Engineer: The binder, a nanobody, covers a patch of helices and loops on a peptidase C39-like domain-containing protein, where charged and nonpolar side chains mix.

The target is: MKIKRSPSGRNFISEARASEEYFVRPETLPEILSNQEIKTTEIRFYGKHLWYHAEFEGQLVGWVKKAAIKTNYRRLDVPLMAGDNDVAGALSMLLAYFDKPFDYDELVTQFKDLDTTAAQAKIGDTIRYSGAVSRDISGATLKTLKRQIDRGRPVIVMIADSSQSLYASPRFVVVTGYSRRNIFYNDAVLNRKLKTTNQTLKKGWQGSQFYAISC

The starting nanobody is: EVQLVESGGGLVQPGGSLRLSCAASGFTFSDFSMSWVRQAPGKGLEWVATIKHDDGAIDYVDSVKGRFTISRDNAKKSLYLQMNSLRAEDTAVYYCAAYNIARSNDDGYKYYRGQGTLVTVSS

In silico complex, binder last:
Amino acid sequence: MKIKRSPSGRNFISEARASEEYFVRPETLPEILSNQEIKTTEIRFYGKHLWYHAEFEGQLVGWVKKAAIKTNYRRLDVPLMAGDNDVAGALSMLLAYFDKPFDYDELVTQFKDLDTTAAQAKIGDTIRYSGAVSRDISGATLKTLKRQIDRGRPVIVMIADSSQSLYASPRFVVVTGYSRRNIFYNDAVLNRKLKTTNQTLKKGWQGSQFYAISC
Amino acid sequence: EVQLVESGGGLVQPGGSLRLSCAASGFTFSDFSMSWVRQAPGKGLEWVATIKHDDGAIDYVDSVKGRFTISRDNAKKSLYLQMNSLRAEDTAVYYCAAYNIARSNDDGYKYYRGQGTLVTVSS
Repeated sequence: MKIKRSPSGRNFISEARASEEYFVRPETLPEILSNQEIKTTEIRFYGKHLWYHAEFEGQLVGWVKKAAIKTNYRRLDVPLMAGDNDVAGALSMLLAYFDKPFDYDELVTQFKDLDTTAAQAKIGDTIRYSGAVSRDISGATLKTLKRQIDRGRPVIVMIADSSQSLYASPRFVVVTGYSRRNIFYNDAVLNRKLKTTNQTLKKGWQGSQFYAISC
Repeated sequence: EVQLVESGGGLVQPGGSLRLSCAASGFTFSDFSMSWVRQAPGKGLEWVATIKHDDGAIDYVDSVKGRFTISRDNAKKSLYLQMNSLRAEDTAVYYCAAYNIARSNDDGYKYYRGQGTLVTVSS
């Protein structure tokens, strides 16, 4: 990726820990000129802005706003939440990202014994009852999916056929980001942040007729 | 032991007012965002309002905006909901909820909910 605007007090946060409530402003700014190459591996939504974790000349230098970089890489900081129920896990991760309250065990109870059609319908209601906007984009393309990520929105999708023996039935996961060739997603049941190719995701996602919903 | 104890529910006529309180113990109250959620008879839980621990930001479900006011007192470890201009559709059990979303991958999500207090709005 290339820097579009040099780091400043308005577009940069130092490498100091962001998990302590808020980003810490730097005492000094890194000297990075316009169009110089940076490496980014993580995106965080904070204070209504998207922030990119930047590495320059092999060192982590801090976080820069999206507007200060040119990129074909996006990865939202979606909390990984383990659970043995895929739809409750996917909802938990989505709602946690948008800072909405939820109870995982209540979600498991609400979604037990539902077939996939009923589960898909109920996800939208659950999002709305949690105080979020329900954005059903089912039938979307990969381009539309990536556009949601660009707007800071992780997306619940259903992978109908993963071609893995462990997944004999559809699985709900949360798409968290993309690169040029890959899609990043969280799987609550595997308790892992994963990546797959654009083609592999599209094949599995096609099996659910491109089910997709976000906030 | 975490406890959230709601009070202040009751029977009230449409257009009336009630003030709900929630007393919290067993956790660092100021580290938790606080919410009111409600459950109408035969329905699922509905989020009503949140007041965040970090910046104090407040948000409401659209149906209660302008009528309900959420507040907290960190010194008293208490959460409040002032409910004005009550309507029949506000009839529900109201729950106090506390949550903290750790940004580190190890601690995950903490969520506590009280036993609730019943609000009935009826003529």

Analyst: Numbering is sequential along each chain and follows no antibody scheme. All structures and binding effects here are computed, and would need confirming by experiment.

Engineer: Binder Lys52 in CDR2 forms a salt bridge with target Asp99, and Tyr111 in CDR3 lies against target Pro101, Phe102 and Asp103. Would K52N with Y111W hurt binding?

Analyst: Yes, it's predicted to hurt badly, with no reliable binding pose. Losing the charge or enlarging the ring could be responsible. The start remains the parent, our best design so far.

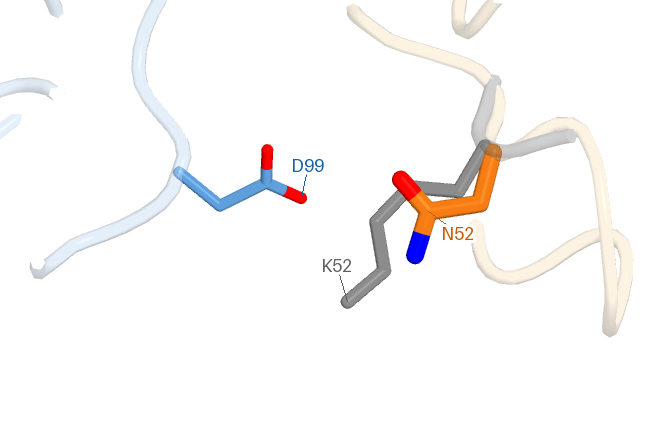
K52N is overlaid on the parent's pose near target Asp99, with the old side chain gray, the new orange and target residues blue. These views use one predicted model apiece and draw its polar contacts as dashes; the discussion ignores those that don't recur across predictions.

Engineer: In CDR3, Tyr99 touches target Pro101 and hydrogen-bonds to the Asp99 backbone, Ile101 touches target Ala96 and Asp99, and Asn105 has no stable contact. Y99H, I101Y and N105S: keep or toss?

Analyst: Keep; predicted binding improves, making this the parent. Binder His99 and Ser33 hydrogen-bond to target Asp99, while Tyr101 adds target Phe102 and a bond to the Lys100 backbone. These gains may outweigh losing the binder's Lys52 salt bridge and Tyr109 hydrogen bond, though no single mutation can be credited.

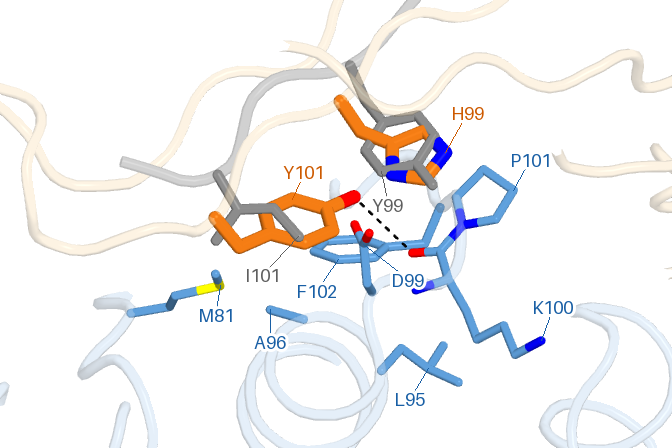
I101Y and Y99H are shown with target Ala96, Asp99, Lys100, Pro101 and Phe102.

Engineer: Binder Ser35 and Tyr111 both touch target Pro101, and binder Tyr101 lies against target Ala96, Asp99 and Phe102. Explain whether S35R, Y101D and Y111T together gain or lose affinity.

Analyst: They lose much of the predicted affinity, and the pose is uncertain. Plausibly, removing the rings strips away packing, aspartate repels target Asp99, and arginine crowds a small site.

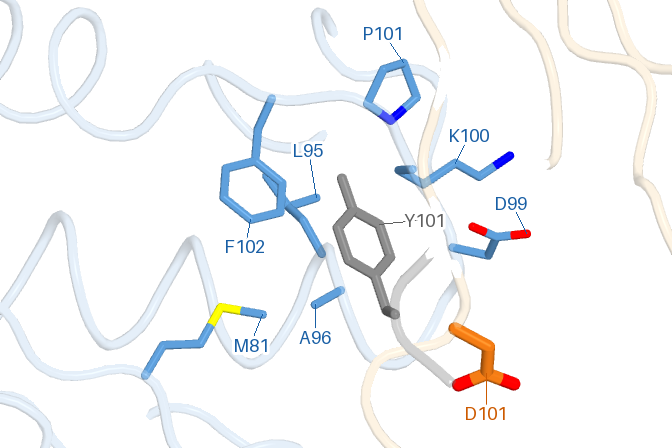
Y101D is overlaid on the parent's pose near target Ala96, Asp99 and Phe102.

Engineer: I'm thinking about H99N alone, replacing the histidine that bonds to target Asp99 and rests on Pro101. Worth it?

Analyst: Probably not; binding is predicted to fall sharply, with no dependable pose. Asparagine can hydrogen-bond, but it may lack the reach and flat ring surface this site favors.

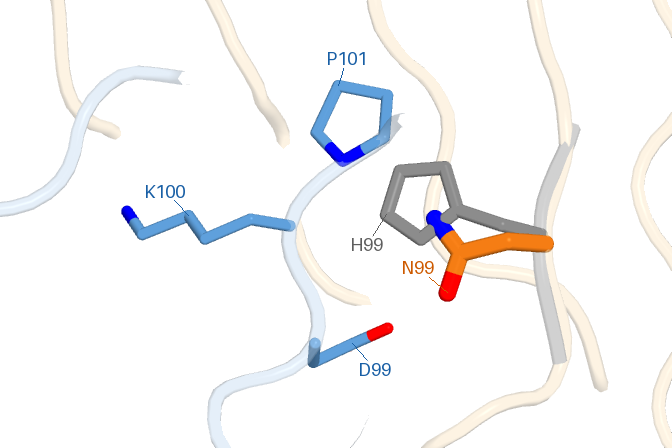
H99N is overlaid on the parent's pose beside target Asp99, Lys100 and Pro101.

Engineer: Binder Asp59 grazes target Lys100, Tyr101 bonds to that lysine's backbone, and Tyr109 touches target Met81 and Phe102. Would D59W, Y101F and Y109F hurt how it sticks?

Analyst: Yes, a large loss is predicted, and no clear pose emerges. Phenylalanine keeps tyrosine's ring but lacks its hydrogen-bonding hydroxyl. That may matter, although the bulky tryptophan could equally be at fault.

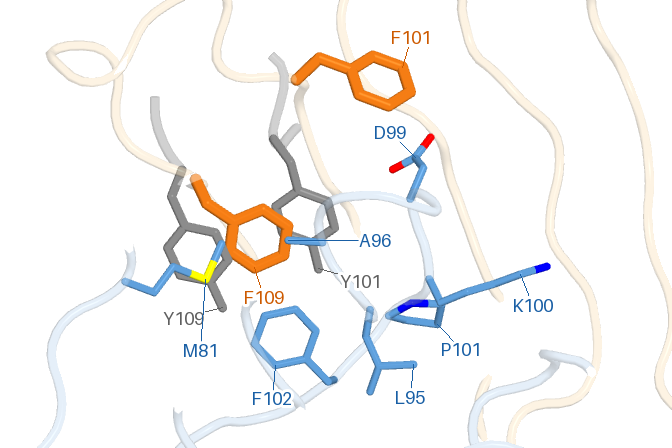
Y101F and Y109F are overlaid on the parent's pose near target Met81, Lys100 and Phe102.

Engineer: Back to binder His99, against target Asp99 and Pro101. H99L: keep or toss, binding-wise?

Analyst: Toss; computed binding is far worse, without a trustworthy pose. Leucine offers nonpolar bulk, but its side chain cannot hydrogen-bond, which probably leaves the target's carboxylate short of a partner.

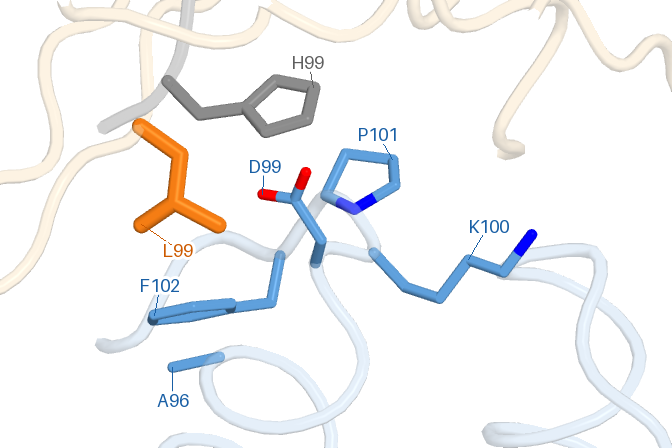
H99L is shown with target Asp99, Lys100 and Pro101.

Engineer: Binder Tyr101 contacts target Ala96, Asp99, Lys100 and Phe102, while binder Asp107 has no lasting partner. Explain whether Y101I with D107N gains or loses affinity.

Analyst: It gains predicted affinity and becomes the parent. The binder shifts, so Ile101 meets target Pro79 and Asn107 brushes target Leu80 and Met81. Binder His99 adds contact with target Lys100, and Tyr109 again bonds to the target's Phe102 backbone. The benefit may come from this overall reseating.

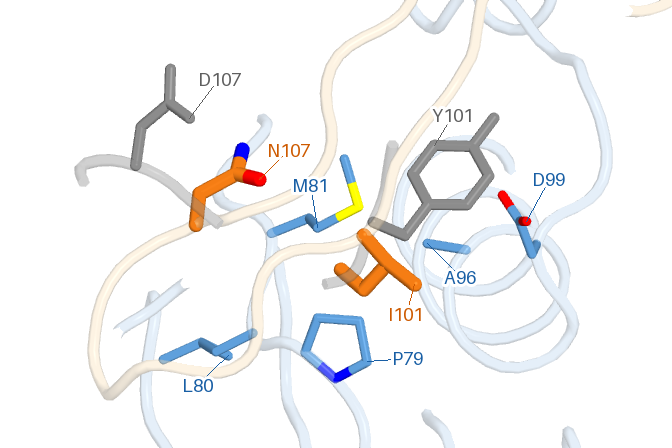
Y101I and D107N appear near target Pro79, Leu80 and Met81, with the old binder overlaid on the new pose.

Engineer: Binder His99 now bonds to both side chain and backbone of target Asp99, and binder Arg103 lies against the like-charged target Arg44. Is H99Y with R103K worth it?

Analyst: Probably not; a steep drop in binding is predicted. Tyr99 keeps those bonds, Lys103 grazes target Asp77, and binder Lys52 regains its salt bridge. However, binder Ser33 loses target Asp99, and Tyr109 loses target Ala96 and its Lys100 backbone bond. The larger ring may unsettle its neighbors.

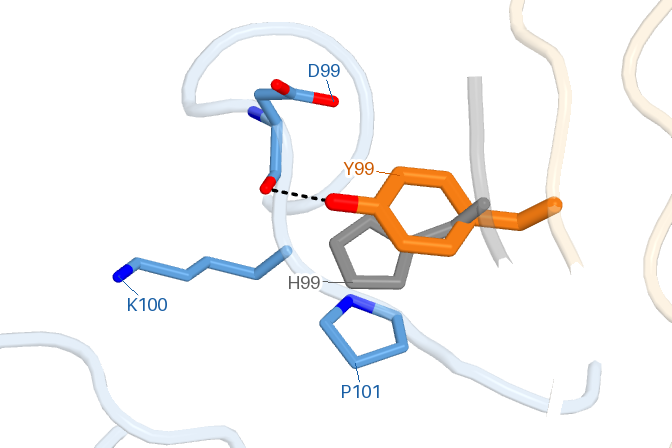
H99Y is shown beside target Asp99, Lys100 and Pro101.

Engineer: Binder Ser33 bonds to target Asp99, and Tyr111 covers target Pro101, Phe102 and Asp103. Would S33N with Y111H hurt?

Analyst: Yes, it's expected to hurt greatly, leaving no convincing pose. Asparagine may fit poorly in serine's space, and histidine offers a smaller, more polar packing surface.

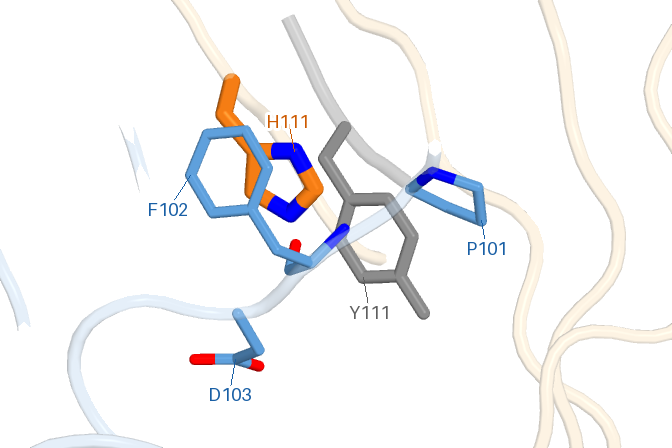
Y111H is shown with target Pro101, Phe102 and Asp103.

Engineer: Binder Ala102 and Ser104 lightly touch target Glu21 and Arg44 respectively, and Tyr111 rests on the target's Pro101 loop. A102Y, S104K and Y111W: keep or toss?

Analyst: Toss; modelled binding worsens greatly and the pose is unresolved. Lysine may repel target Arg44. Both variants carrying Y111W fare poorly, which casts suspicion on tryptophan without isolating it.

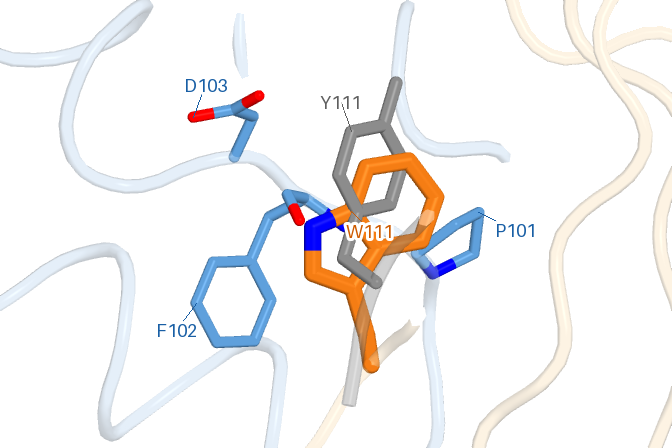
Y111W is shown against target Pro101, Phe102 and Asp103.

Engineer: Binder Ser104 skims target Arg44. Binder Tyr109 nestles against target Met81, Ala96 and Phe102, bonding to the Lys100 and Phe102 backbones. Does S104D with Y109V gain or lose affinity?

Analyst: It loses heavily in the prediction, with no settled pose. Valine supplies neither tyrosine's reach nor its hydroxyl, which likely outweighs any attraction between the new aspartate and target Arg44.

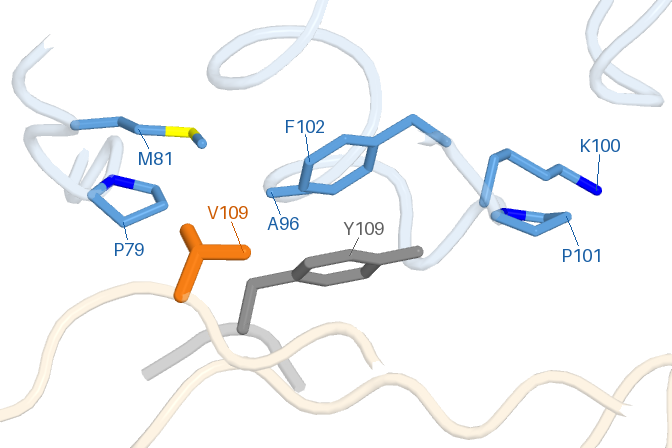
Y109V is shown among target Met81, Ala96, Lys100 and Phe102.

Engineer: I'm thinking about I58T with A102D. Binder Ile58 makes no consistent target contact, and Ala102 just reaches target Glu21. Worth it?

Analyst: Probably, yes. A gain in binding is predicted, so this becomes the parent. Neither new residue holds a target contact. Elsewhere, binder Lys52 bridges to target Asp99 and Arg103 bonds to the target's Tyr97 backbone. Any effect seems indirect, and the local contacts don't explain it.

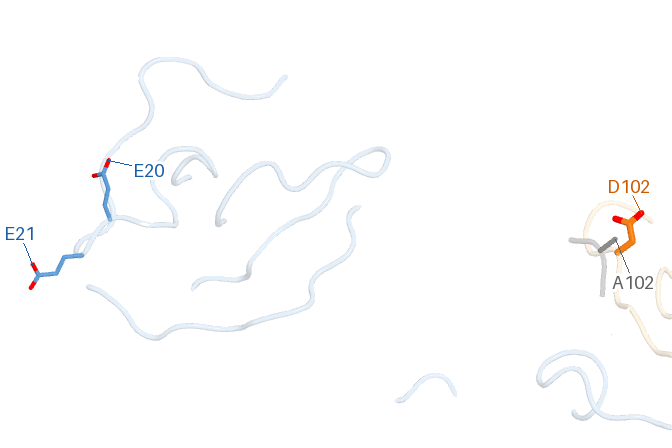
A102D is shown near target Glu20 and Glu21.

Engineer: Binder Ser35 touches target Pro101, Asn107 bonds to the target's Ala82 backbone, and Tyr109 sits among target Met81, Ala96 and Phe102. Would S35V, N107W and Y109K hurt?

Analyst: Yes, predicted binding suffers severely, and no pose is reliable. Lysine brings charge to a largely nonpolar site, a plausible cause, though the other mutations may contribute.

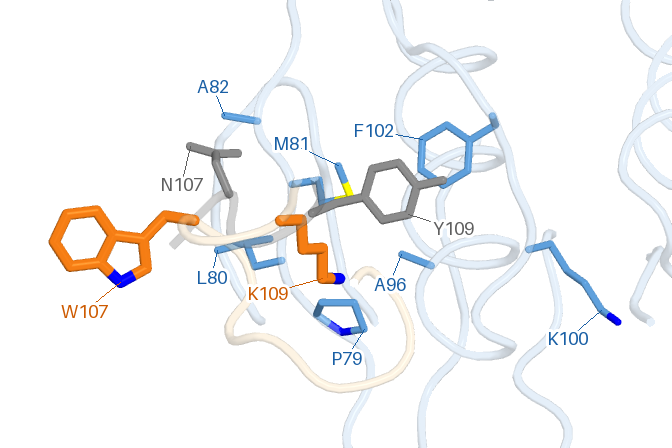
Y109K and N107W are overlaid on the parent's pose near target Met81, Ala82, Ala96 and Phe102.

Engineer: Binder His99 bonds to target Asp99, and Ile101 leans on target Pro79 and Ala96. H99V with I101F: keep or toss?

Analyst: Toss; binding is computed to be far weaker, with no clear placement. Valine removes histidine's side-chain hydrogen bonding, as leucine does, so the phenylalanine need not be to blame.

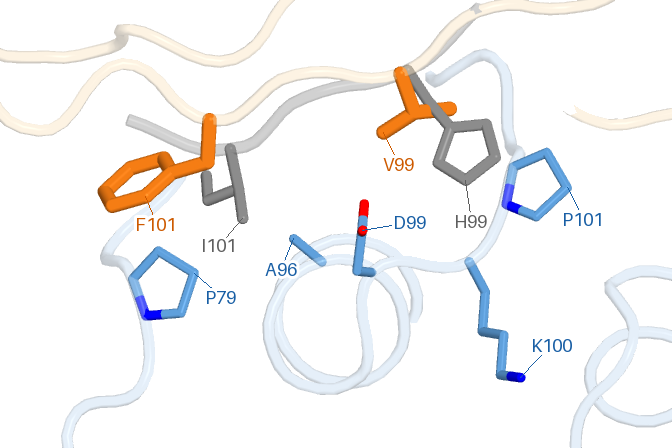
H99V and I101F are overlaid on the parent's pose near target Pro79, Ala96 and Asp99.

Engineer: In this parent, His99 still holds target Asp99, but Arg103 bonds to the backbones of target Asp77 and Tyr97. Explain whether H99Y with R103K gains or loses affinity here.

Analyst: It loses predicted affinity, again by a wide margin. Tyr99 bonds only to the backbone of target Asp99, and Lys103 only to that of target Tyr97. Binder Ser33 loses its bond, while Ile101 and Tyr109 lose some packing. New salt bridges to target Lys100 and Lys193 apparently cannot compensate.

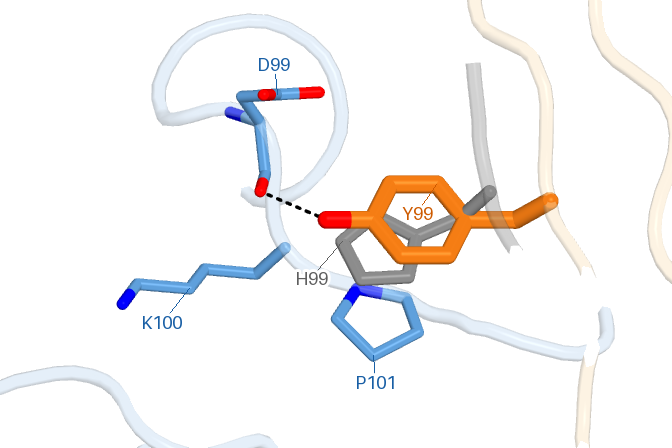
H99Y is shown with target Asp99, Lys100 and Pro101.

Engineer: Binder Ser105 has no regular contact with the target. Is S105N worth it?

Analyst: Probably, yes. Predicted binding improves, and this becomes the parent. Asn105 only brushes target Pro79, but binder Asn100 gains a backbone bond to target Asp99, and Asp106 bonds to the target's Leu80 backbone. Asparagine may help CDR3 settle, despite some losses, including the binder's Lys52 salt bridge.

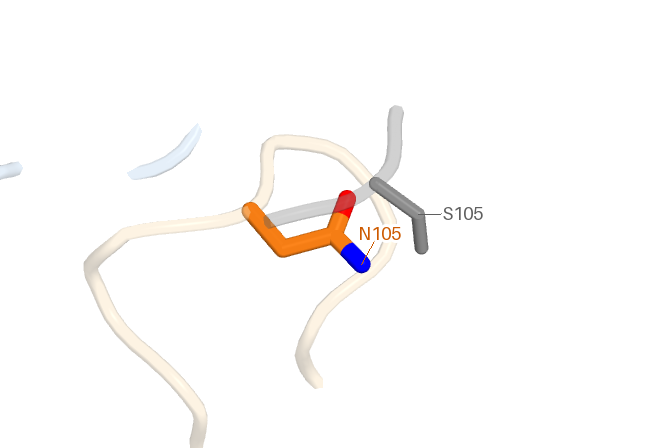
S105N is shown with no target residue close enough to draw.

Engineer: Binder Ser35 grazes target Pro101, His99 bonds to target Asp99, and Asp106 engages target Leu80 and forms a salt bridge with Lys193. Would S35I, H99Y and D106A hurt?

Analyst: Yes, a large loss is predicted. In a shifted pose, Ile35 and Tyr99 touch target Pro101, while Ala106 hardly reaches target Leu80. Binder Ser33 and Asn100 both lose their bonds to target Asp99. Extra packing seems a poor exchange for these polar contacts.

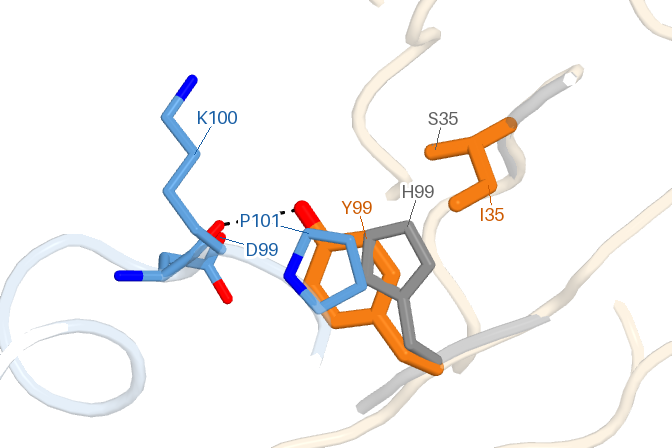
H99Y and S35I appear near target Asp99, Lys100 and Pro101, with the old binder overlaid on the new pose.

Engineer: Binder Ser33 and His99 share target Asp99 as a hydrogen-bond partner. S33M with H99A: keep or toss?

Analyst: Toss; predicted binding is much worse. The binder moves, Met33 lies along target Asp99 to Pro101, and Ala99 holds no contact. Binder Lys52, Asp59 and Arg103 gain salt bridges, but these apparently cannot replace the lost hydrogen bonds.

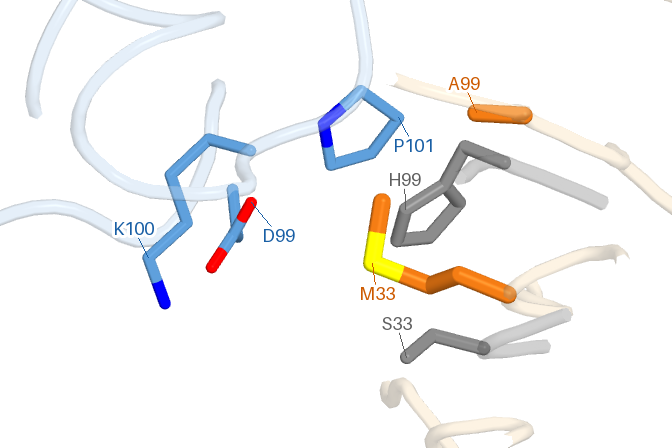
S33M and H99A are shown beside target Asp99, Lys100 and Pro101.

Engineer: Which design ranks best overall?

Analyst: The parent from the S105N trial, which has a confidently modelled interface and far better predicted binding than the start. It carries I58T, Y99H, A102D and D107N, with Ile101 and Asn105 as they are at the start.

Its sequence is: EVQLVESGGGLVQPGGSLRLSCAASGFTFSDFSMSWVRQAPGKGLEWVATIKHDDGATDYVDSVKGRFTISRDNAKKSLYLQMNSLRAEDTAVYYCAAHNIDRSNDNGYKYYRGQGTLVTVSS

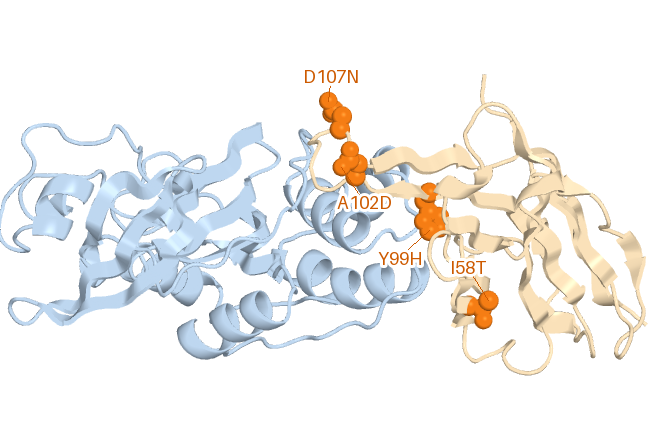
The final complex shows the target in pale blue, the binder in pale orange and side chains differing from the start as orange spheres.

Engineer: What does this target want from a binder?

Analyst: The predictions favor hydrogen bonds around target Asp99, from a small Ser33, the Asn100 backbone and especially His99, where both asparagine and leucine fall far short. They favor tyrosines at binder positions 109 and 111, covering target Met81, Pro101 and Phe102, with Tyr109 also bonding to backbone, although that evidence comes from combined mutations.

Around this center, nonpolar Ile101 meets target Pro79 and Ala96, Arg103 holds target Tyr97, and acidic Asp106 pairs with target Lys193. In the framework, Trp47 bonds to the target's Tyr129 backbone and Arg113 pairs with target Glu106, though no trial varies either.

The predictions argue against replacing binder His99, Tyr109 or Tyr111, more tentatively against enlarging Ser33 or Ser35, and against trading the central hydrogen bonds for extra salt bridges.